Design review of a minibinder against an SseB-like protein

The target was a type III secretion system SseB-like protein from Actinomycetes, or possibly one domain of it: MEDLRRFVLDRLAEDEARAGRDELPLLDEAERRGTLAVLRADEGGLLLVPGPAEAQDGQPPVPFAEKAALLREEVVTGADDSTLLLLARAYETDHGWQEEWRTNSPQP

The starting design was a 93-residue minibinder: SEAERRAGTITITRREPPGGKRESLSISVDVSGMTEEDVDEAVDRVVEIVKREGKLRKIILFALSPAKAPVMRLVVRKLIRKLRKYRAELAAQ

Backbone model:
């Protein structure tokens, strides 16, 4: 699980670099494709929802810079494995992603 | 028991990070045991926690529950609506 935490941290950092180049962060791309939703709870709080959450009543998206800062702080300060596994799904196309992290996938 | 089933759908964990950083709050929501009647109670519980602990950094994590995805979406919709109203009330103060 230390490898999972480092993977998520590295992917968030790379996404921040993408945003600085005006490129679409992979986290935002994952939200668009329905892998997860990252929604605002309050000023310092986020909701993480697996799968699409198209039921929001016209809520504006959380700006990437804001959600990235909150997520990075959470991961650095000891986010539990369930949070890390959900975030890692946003980056499952990265060559460093490991299939064993797919533990949240539904089983028929 | 009926009370344990309803209480077991929301788990709250408080963490104190090293280095004296502010506590954070993890709220795990699992809708797999909820009926539609349980939804309003669960939403109200989460909203109350968010209001009570407004200064803490928070992650509210929804567990994957494919058989109950419509219930999960309903809980999320109601929660977002109430939290938006709460934020608007704070901004008006």
């Amino acid at each position: 699980m230390e490898d999972l935490r480092r993977f998520v941290l590295d992917r968030l950092a790379e996404d921040e670099a993408r945003a600085g180049r005006d490129e679409l962060p992979l986290l935002d791309e994952a939200e668009r494709r329905g892998t997860l939703a990252v929604l605002r709870a309050d000023e310092g709080g986020l909701l993480l929802v697996p799968g699409p959450a198209e039921a929001q009543d016209g809520q504006p998206p959380v700006p990437f810079a804001e959600k990235a800062a909150l997520l990075r702080e959470e991961v650095v300060t000891g986010a539990d494995d369930s949070t890390l596994l959900l975030l890692a799904r946003a980056y499952e196309t990265d060559h460093g992603w490991q299939e064993e992290w797919r533990t949240n996938s539904p089983q028929p | 028991s009926e009370a344990e089933r309803r209480a077991g759908t929301i788990t709250i964990t408080r963490r104190e990070p090293p280095g004296g950083k502010r506590e954070s709050l993890s709220i795990s929501v699992d809708v797999s045991g909820m009926t539609e009647e349980d939804v309003d109670e669960a939403v109200d519980r989460v909203v109350e926690i968010v209001k009570r602990e407004g200064k803490l950094r928070k992650i509210i994590l929804f567990a994957l529950s494919p058989a109950k995805a419509p219930v999960m979406r309903l809980v999320v919709r109601k929660l977002i609506r109430k939290l938006r109203k709460y934020r608007a009330e704070l901004a008006a103060q």

The site centred on a target strand running through Leu46, Leu47, Leu48 and Val49, which paired with the binder's fourth strand. On one face, target Leu46 and Leu48 adjoined helices bearing Ser82, Thr83, Leu86 and the acidic Glu73 and Glu74. On the other, target Leu47 and Val49 met the binder's second helix. All structures and outcomes here were computed predictions, not experimental measurements. Mutations always refer to the binder, as do residues not identified as the target's.

The first variant was Glu23Pro, at a loop glutamate with no stable contact with the target. When it was applied to the binder, predicted binding went down, and the starting design was kept. The proline made no stable contact either, so the interface did not explain the loss.

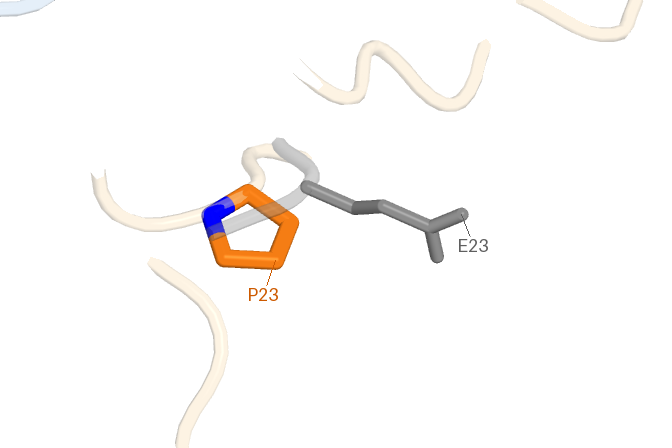
Glu23Pro, with the old side chain gray and the new one orange; target residues, blue in close-ups, are too distant to appear here. Here and below, any dashes link polar atoms that lie close in one sampled model; a bond that most other predictions lack is treated as absent in the text.

Ser28Val/Lys58Ile/Ile60Met/Ala67Ser came next. In the fourth strand, Lys58 had formed a salt bridge with target Asp42 and backbone hydrogen bonds with target Gly44 and Leu46, while Ile60 had paired with target Leu46 and Leu48 and rested against target Leu47. Ser28 in the third strand and Ala67 in a loop had no lasting contacts. What these mutations did was boost predicted binding, and all four were carried forward.

The binder shifted, and its strand pairing slipped by one residue. Ile58 now lay against target Leu48 and Glu74, Ile59 took over the backbone bonds of position 60, and Met60 reached target Leu48, Ser82, Thr83, Leu86 and Pro106. Val28 met target Asp80, and Ser26 gained a hydrogen bond to target Glu74. Nonpolar side chains at 58 and 60 probably suited the target's Leu48 face, though no mutation could be credited alone.

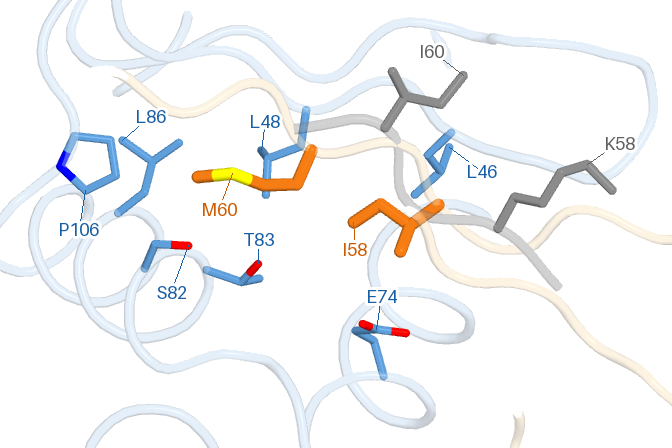
Ile60Met and Lys58Ile with target Leu46, Leu48, Glu74, Ser82, Thr83, Leu86 and Pro106.

Ile59Glu changed the strand residue that now paired with target Leu46 and Leu48 and covered target Leu47. Modelled against the target, this variant showed a large loss in affinity and was dropped. No reliable placement of the binder emerged. A likely reason was the cost of stripping water from a carboxylate beside a leucine.

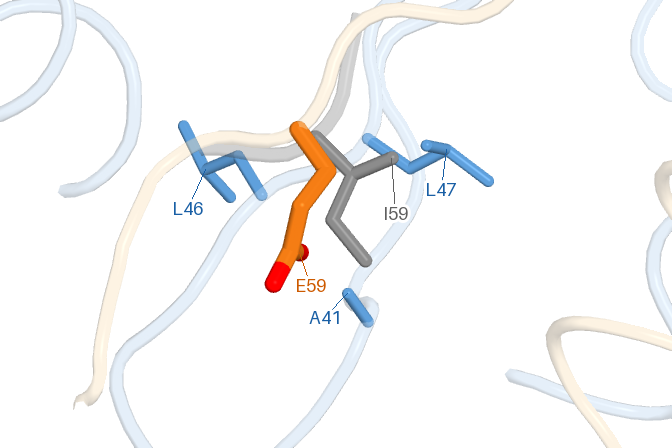
Ile59Glu with target Ala41, Leu46 and Leu47.

Arg15Thr/Ile59Gly/Pro66Met altered the same isoleucine and two other positions. Arg15, in the second strand, had made a salt bridge to target Glu74, a hydrogen bond to the backbone of target Gly78 and contact with target Ala79. Loop residue Pro66 had touched target Gln107. In terms of predicted binding, this was a long step backward from the best design so far. The complex could not be modelled with confidence. A flexible glycine in the pairing strand and the loss of the arginine were both plausible causes.

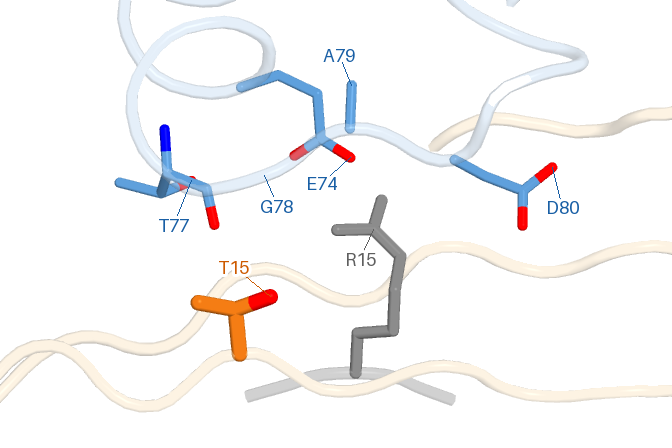
Arg15Thr, laid onto the earlier design's pose, with target Glu74, Thr77, Gly78, Ala79 and Asp80.

In Pro17Arg/Leu64Asn/Lys85Glu, only loop residue Leu64 had a regular partner, target Asn104. Pro17 sat in another loop and Lys85 in the second helix. With these mutations applied, predicted binding went up, and the variant became the best design so far. Asn64 only grazed target Gln107, and the other two made no stable contact. Arg15 gained a hydrogen bond to the backbone of target Thr77, while Arg73 lost a salt bridge to target Glu54. These mixed changes did not clearly explain the gain.

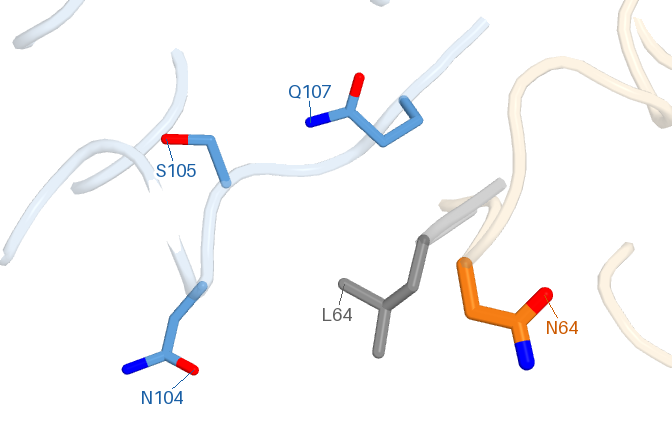
Leu64Asn with target Asn104, Ser105 and Gln107.

Val28Leu/Arg57Trp/Pro66Tyr/Ile80Ser included the loop arginine just before the pairing strand, which had formed salt bridges with target Glu73 and Glu74 and a hydrogen bond with target Thr77. Val28 had touched target Asp80, Pro66 target Gln107, and helical Ile80 target Leu47 and Gln56. The effect was to reduce predicted binding sharply. Trp57 still lay against the glutamates but could not pair with their charges, Ser80 lost target Leu47, and Leu28 scarcely reached target Asp80. These losses apparently outweighed a new hydrogen bond from Tyr66 to target Gln107.

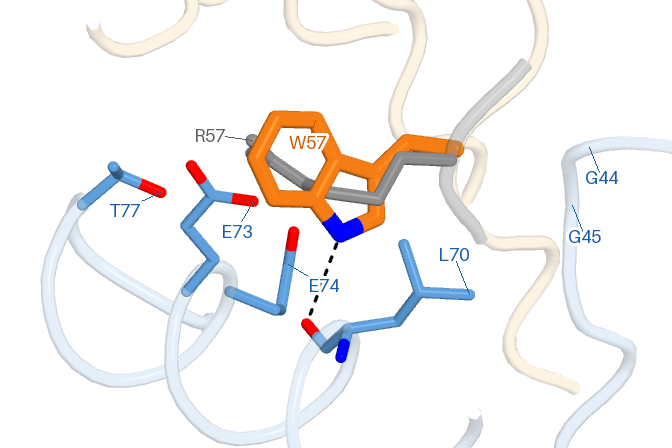
Arg57Trp with target Leu70, Glu73, Glu74 and Thr77.

The next variant was Arg15Glu/Ile59Thr/Leu61Ile/Leu83Gly. Arg15 had engaged target Glu74, Thr77 and Gly78, and Ile59 had covered target Leu47. Further along the strand, Leu61 had lain across target Leu47 and Val49, while helical Leu83 had met target Ala41. The computed result was a large loss in affinity. The binder shifted, and although Thr59 and Ile61 kept their backbone bonds, Ile61 lost the side-chain packing and Gly83 left target Ala41. Glu15 retained only a contact with target Thr77, and its charge probably suited this acidic area poorly.

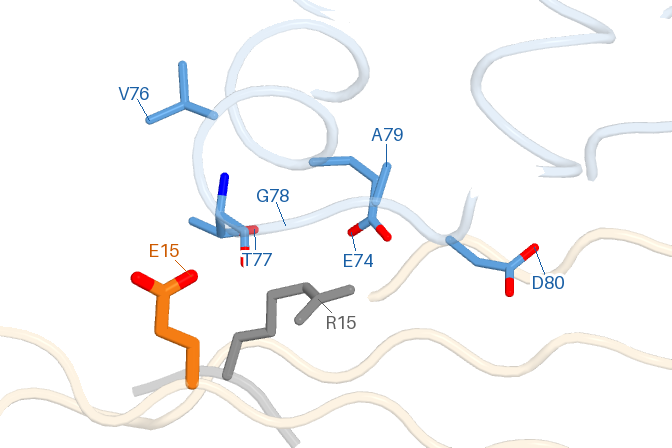
Arg15Glu with target Glu74, Thr77, Gly78 and Asp80.

Leu25Lys/Ile58Met/Phe62His changed three strand residues. Leu25 had no consistent partner, Ile58 had nestled against target Leu46, Leu48 and Glu74, and Phe62 had touched target Ser82 and Pro106. For predicted binding, this was a major setback relative to the best design so far. Met58 exchanged the target's strand leucines for its helical Leu70 and Leu71, and His62 met target Leu86 and Pro106. Poorer packing along the strand may have contributed, as may an effect of Lys25, still off the interface, on the binder's fold.

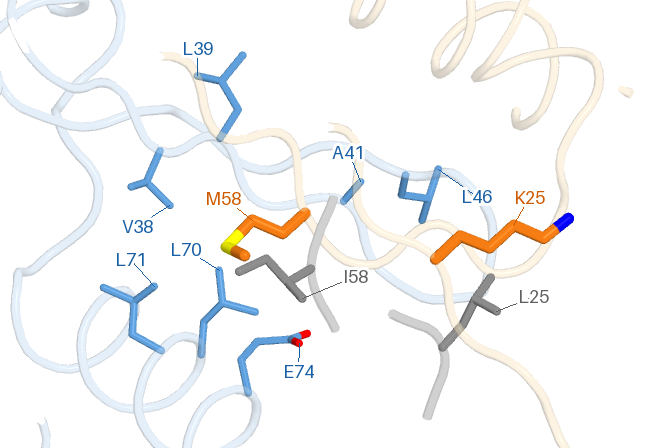
Ile58Met and Leu25Lys with target residues including Leu46, Leu70, Leu71 and Glu74.

Val75Leu enlarged a second-helix residue that had no stable target contact. When it was applied, predicted binding stayed about flat, and the valine was retained. Leu75 also stayed off the interface, which probably explained why this conservative exchange mattered so little.

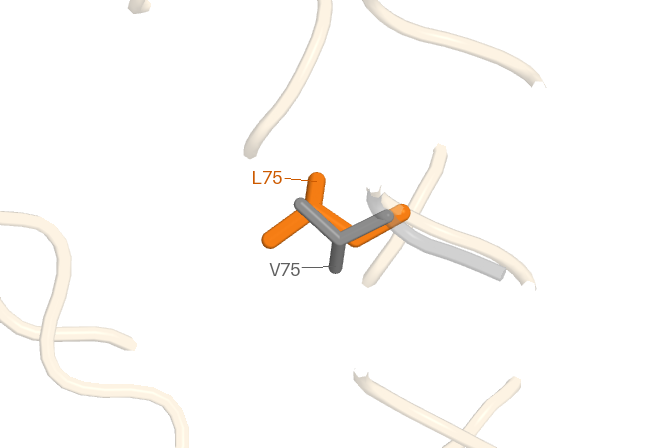
Val75Leu, with no target residue near enough to be drawn.

Leu61Met/Ile80Val/Leu83Tyr made three changes on one face of the interface. Leu61 had covered target Leu47 and Val49, Ile80 target Leu47 and Gln56, and Leu83 target Ala41. What the combination did was greatly reduce modelled binding. Met61 made its backbone bond to target Ala37 in place of target Leu48, Val80 only brushed target Leu47 and Gln59, and Tyr83 lay on target Gly45 and Leu47. This suggested that side-chain shape mattered here as well as hydrophobicity.

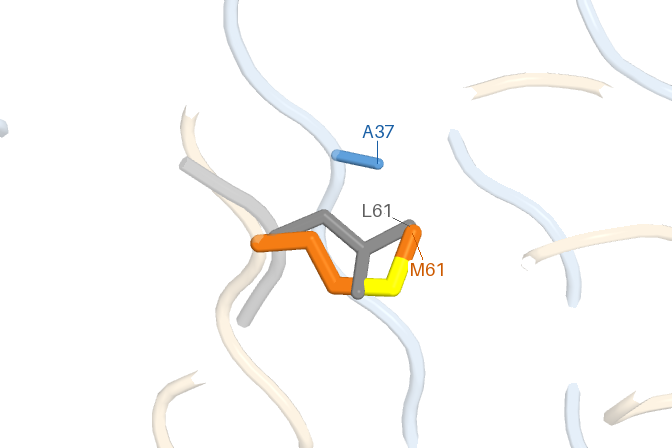
Leu61Met with target Ala37, the old binder laid onto the new pose.

Arg15Ile/Ser26Thr/Ile58Arg changed residues surrounding target Glu74. Arg15 had formed a salt bridge with it, Ser26 had hydrogen-bonded to it, and Ile58 had lain against it and target Leu46 and Leu48. Set against the target, the variant gave a large predicted loss in affinity. In a shifted pose, Thr26 kept the hydrogen bond, and Arg58 formed salt bridges with target Glu74 and Asp80 but lost target Leu46. Ile15 made only glancing contacts. The new charge pairs seemingly could not replace the bonds of Arg15 and the packing of Ile58.

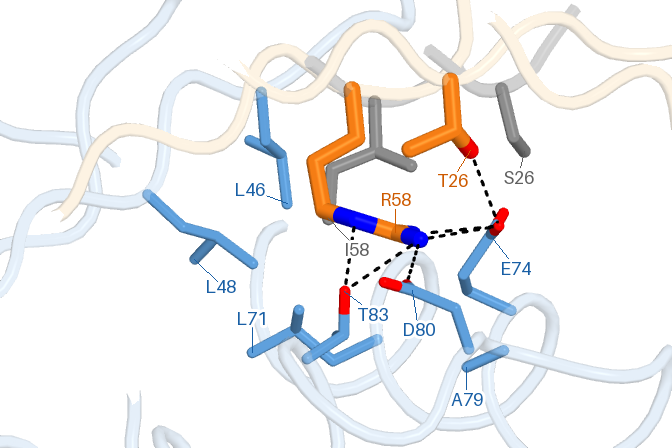
Ile58Arg and Ser26Thr with target Leu46, Leu48, Glu74, Asp80 and Thr83.

In Arg57Met/Pro66Tyr/Leu83Trp, the arginine had bonded to target Glu73, Glu74 and Thr77, the proline had touched target Gln107, and the leucine target Ala41. In terms of expected binding, the variant fell far behind the best design so far. Met57 kept only packing against target Glu73, Tyr66 met target Arg33, and Trp83 stayed on target Ala41. Losing the salt bridges and hydrogen bonds at 57 was the likeliest cause, though it was not isolated here.

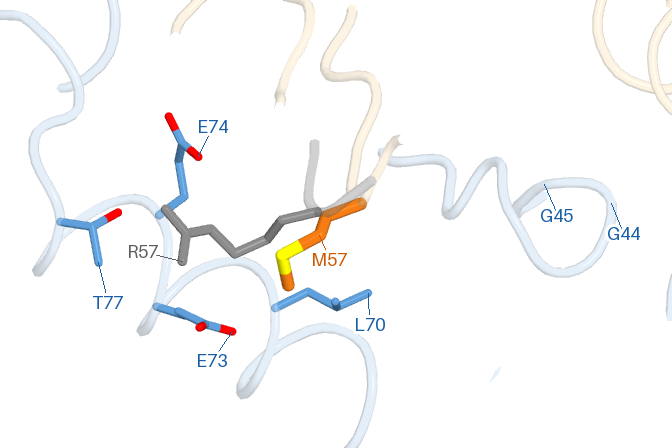
Arg57Met with target Leu70, Glu73, Glu74 and Thr77.

Leu61Ala shortened the side chain that had spanned target Leu47 and Val49. With this mutation alone, predicted binding went down. Ala61 kept the backbone bond to target Leu48 but lost the packing, and the binder shifted, bringing Phe62 to target Pro50 and Asn64 into hydrogen bonds with target Gln107. The leucine's nonpolar surface therefore appeared to add something beyond strand pairing.

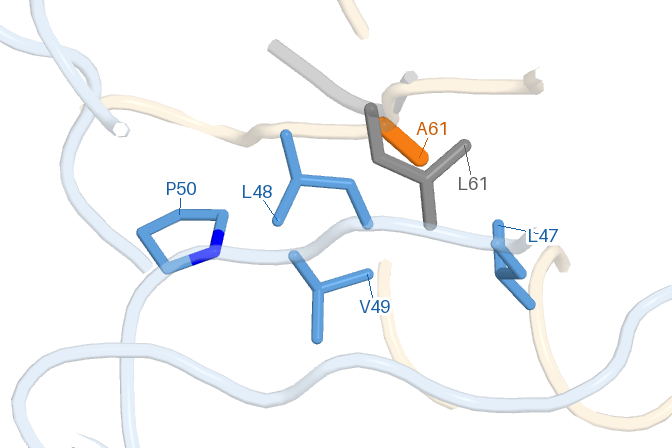
Leu61Ala with target Leu47, Leu48, Val49 and Pro50.

Glu23Pro was then tried on the best design so far, where the loop glutamate still had no stable target contact. What it did this time was boost predicted binding, and it was carried forward. Pro23 did not engage the target, so contacts explained neither this gain nor the earlier loss. The effect of a stiffer loop may have depended on the mutations adopted in between.

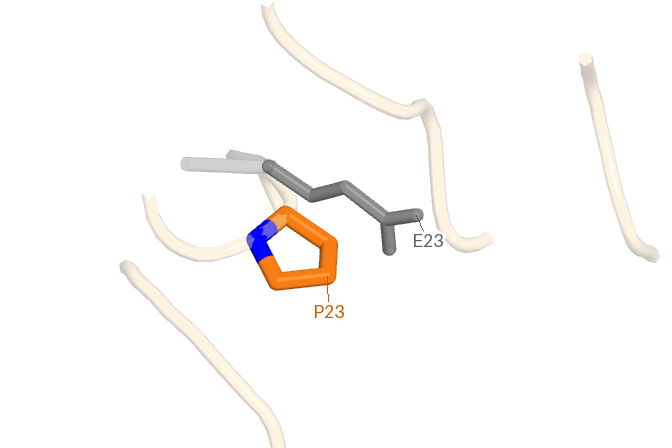
Glu23Pro, with no target residue within drawing range.

Arg15Thr/Val50Gln/Leu56Tyr/Leu61Ile followed. Arg15 had bonded to target Glu74, Thr77 and Gly78, and Leu61 had held to the target strand from Leu47 to Val49. Val50 in the first helix and Leu56 in a loop had only skimmed the area around target Asp42. The prediction for this variant was a large loss in affinity. The binder adopted a different pose, with Ile61 against target Leu87, Gln50 bonded to the backbone of target Asp42, and Thr15 merely touching target Thr77. Disturbing positions 15 and 61 together probably helped dislodge it.

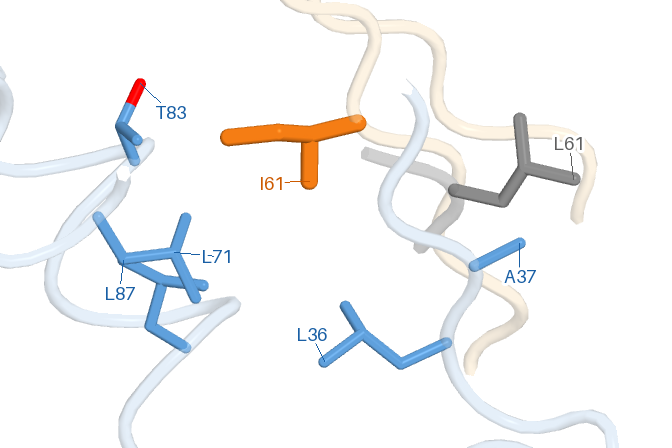
Leu61Ile with target Leu36, Ala37, Leu71, Thr83 and Leu87, the old binder laid onto the new pose.

Leu56Asp/Met60Glu/Leu61Glu introduced three acidic side chains. Leu56 had lightly touched the target's loop around Asp42, Met60 had sat among target Leu48, Ser82, Thr83 and Pro106, and Leu61 had covered target Leu47 and Val49. In predicted binding, this was a large step back from the best design so far, and no dependable pose was found. The charges were probably costly to bury on either face of the strand, and may also have been repelled by the acidic target.

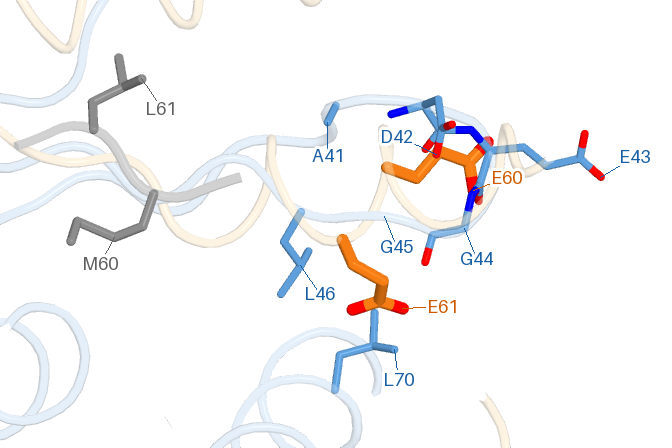
Leu61Glu and Met60Glu, laid onto the earlier design's pose, with target Ala41 through Leu46 and Leu70.

In Asn64Glu/Met72Lys/Glu85Lys, second-helix Met72 had rested on target Val49 and Pro50, Asn64 had grazed target Gln107, and Glu85 had no regular partner. Once these mutations were applied, predicted binding dropped steeply. Lys72 still touched target Val49 and hydrogen-bonded to the backbone of target Pro50, while Glu64 and Lys85 made no stable contact. A charge on this nonpolar patch may have been unfavorable, but the modest contact changes left the size of the loss unexplained.

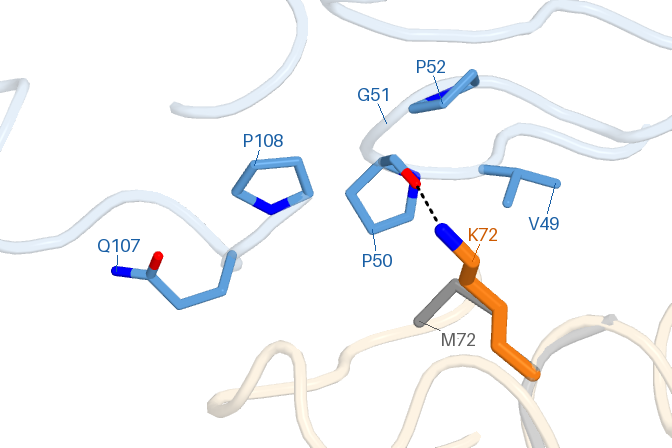
Met72Lys with target Val49, Pro50, Gly51, Pro52, Gln107 and Pro108.

Arg87Met replaced a second-helix arginine that had formed a salt bridge with target Asp42. What it did, basically, was leave predicted binding as it was, and it was not adopted. Met87 lay against target Asp42 and Glu43, suggesting that the salt bridge was worth little or that packing made up for it.

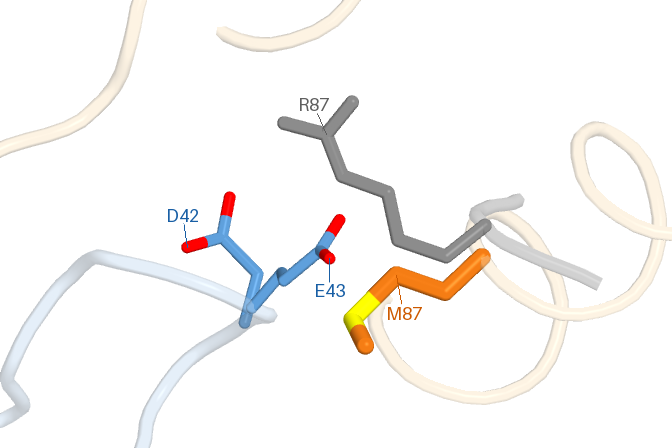
Arg87Met with target Asp42 and Glu43.

Arg57Gly removed the side chain that had bonded to target Glu73, Glu74 and Thr77. Modelled against the target, the variant showed a large loss in affinity. Gly57 kept only the backbone bond to target Leu46, and Val28 lost touch with target Asp80. Together with the tryptophan and methionine variants, this single mutation pointed to the arginine's charge and hydrogen bonding as the likely reason it was favored.

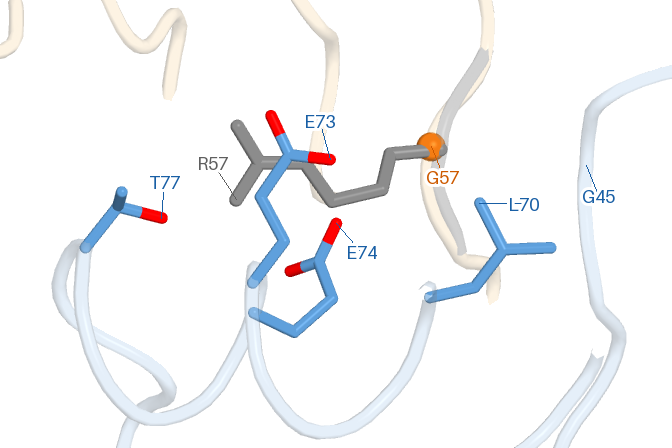
Arg57Gly with target Gly45, Leu70, Glu73, Glu74 and Thr77.

The best design overall carried Pro17Arg/Glu23Pro/Ser28Val/Lys58Ile/Ile60Met/Leu64Asn/Ala67Ser/Lys85Glu. It was predicted to bind far better than the starting design, and its interface was modelled with confidence.

Its sequence was: SEAERRAGTITITRRERPGGKRPSLSIVVDVSGMTEEDVDEAVDRVVEIVKREGKLRIIMLFANSPSKAPVMRLVVRKLIRKLREYRAELAAQ

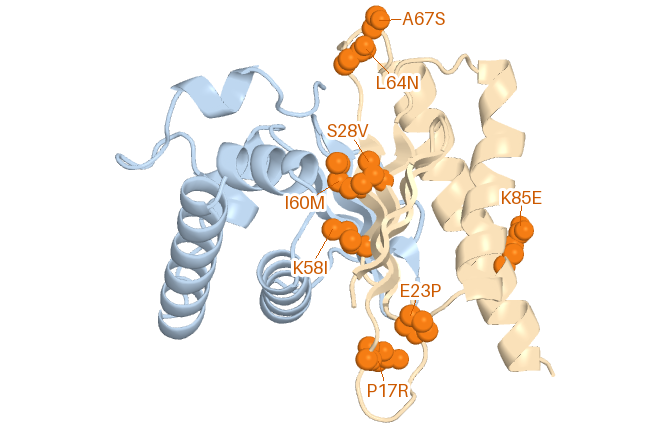
The whole final complex, with the target pale blue, the binder pale orange and the side chains that differ from the start as orange spheres.

For this target, the predictions favored a binder strand paired with the backbone of target Leu46 and Leu48 and nonpolar on both faces. On one face, Ile58 and Met60 covered the area from those leucines to target Ser82 and Thr83, with Phe62 against target Pro106. On the other, Ile59 and Leu61 covered target Leu47 and Val49, while helical Met72, Val76, Ile80 and Leu83 extended the nonpolar contact from target Pro50 to target Ala41. Beside this core, the predictions favored arginines at 15 and 57, reaching the target's acidic helix around Glu74 and Thr77.

Single mutations supported Arg57, Ile59 and Leu61 directly, whereas the case for the others rested on contacts and combined changes. Positions 75 and 87 tolerated the substitutions tried, and proline at 23 helped only in the later background. The predictions argued against putting charges or glycine in the pairing strand, shortening or reshaping Leu61, and giving up either arginine facing target Glu74.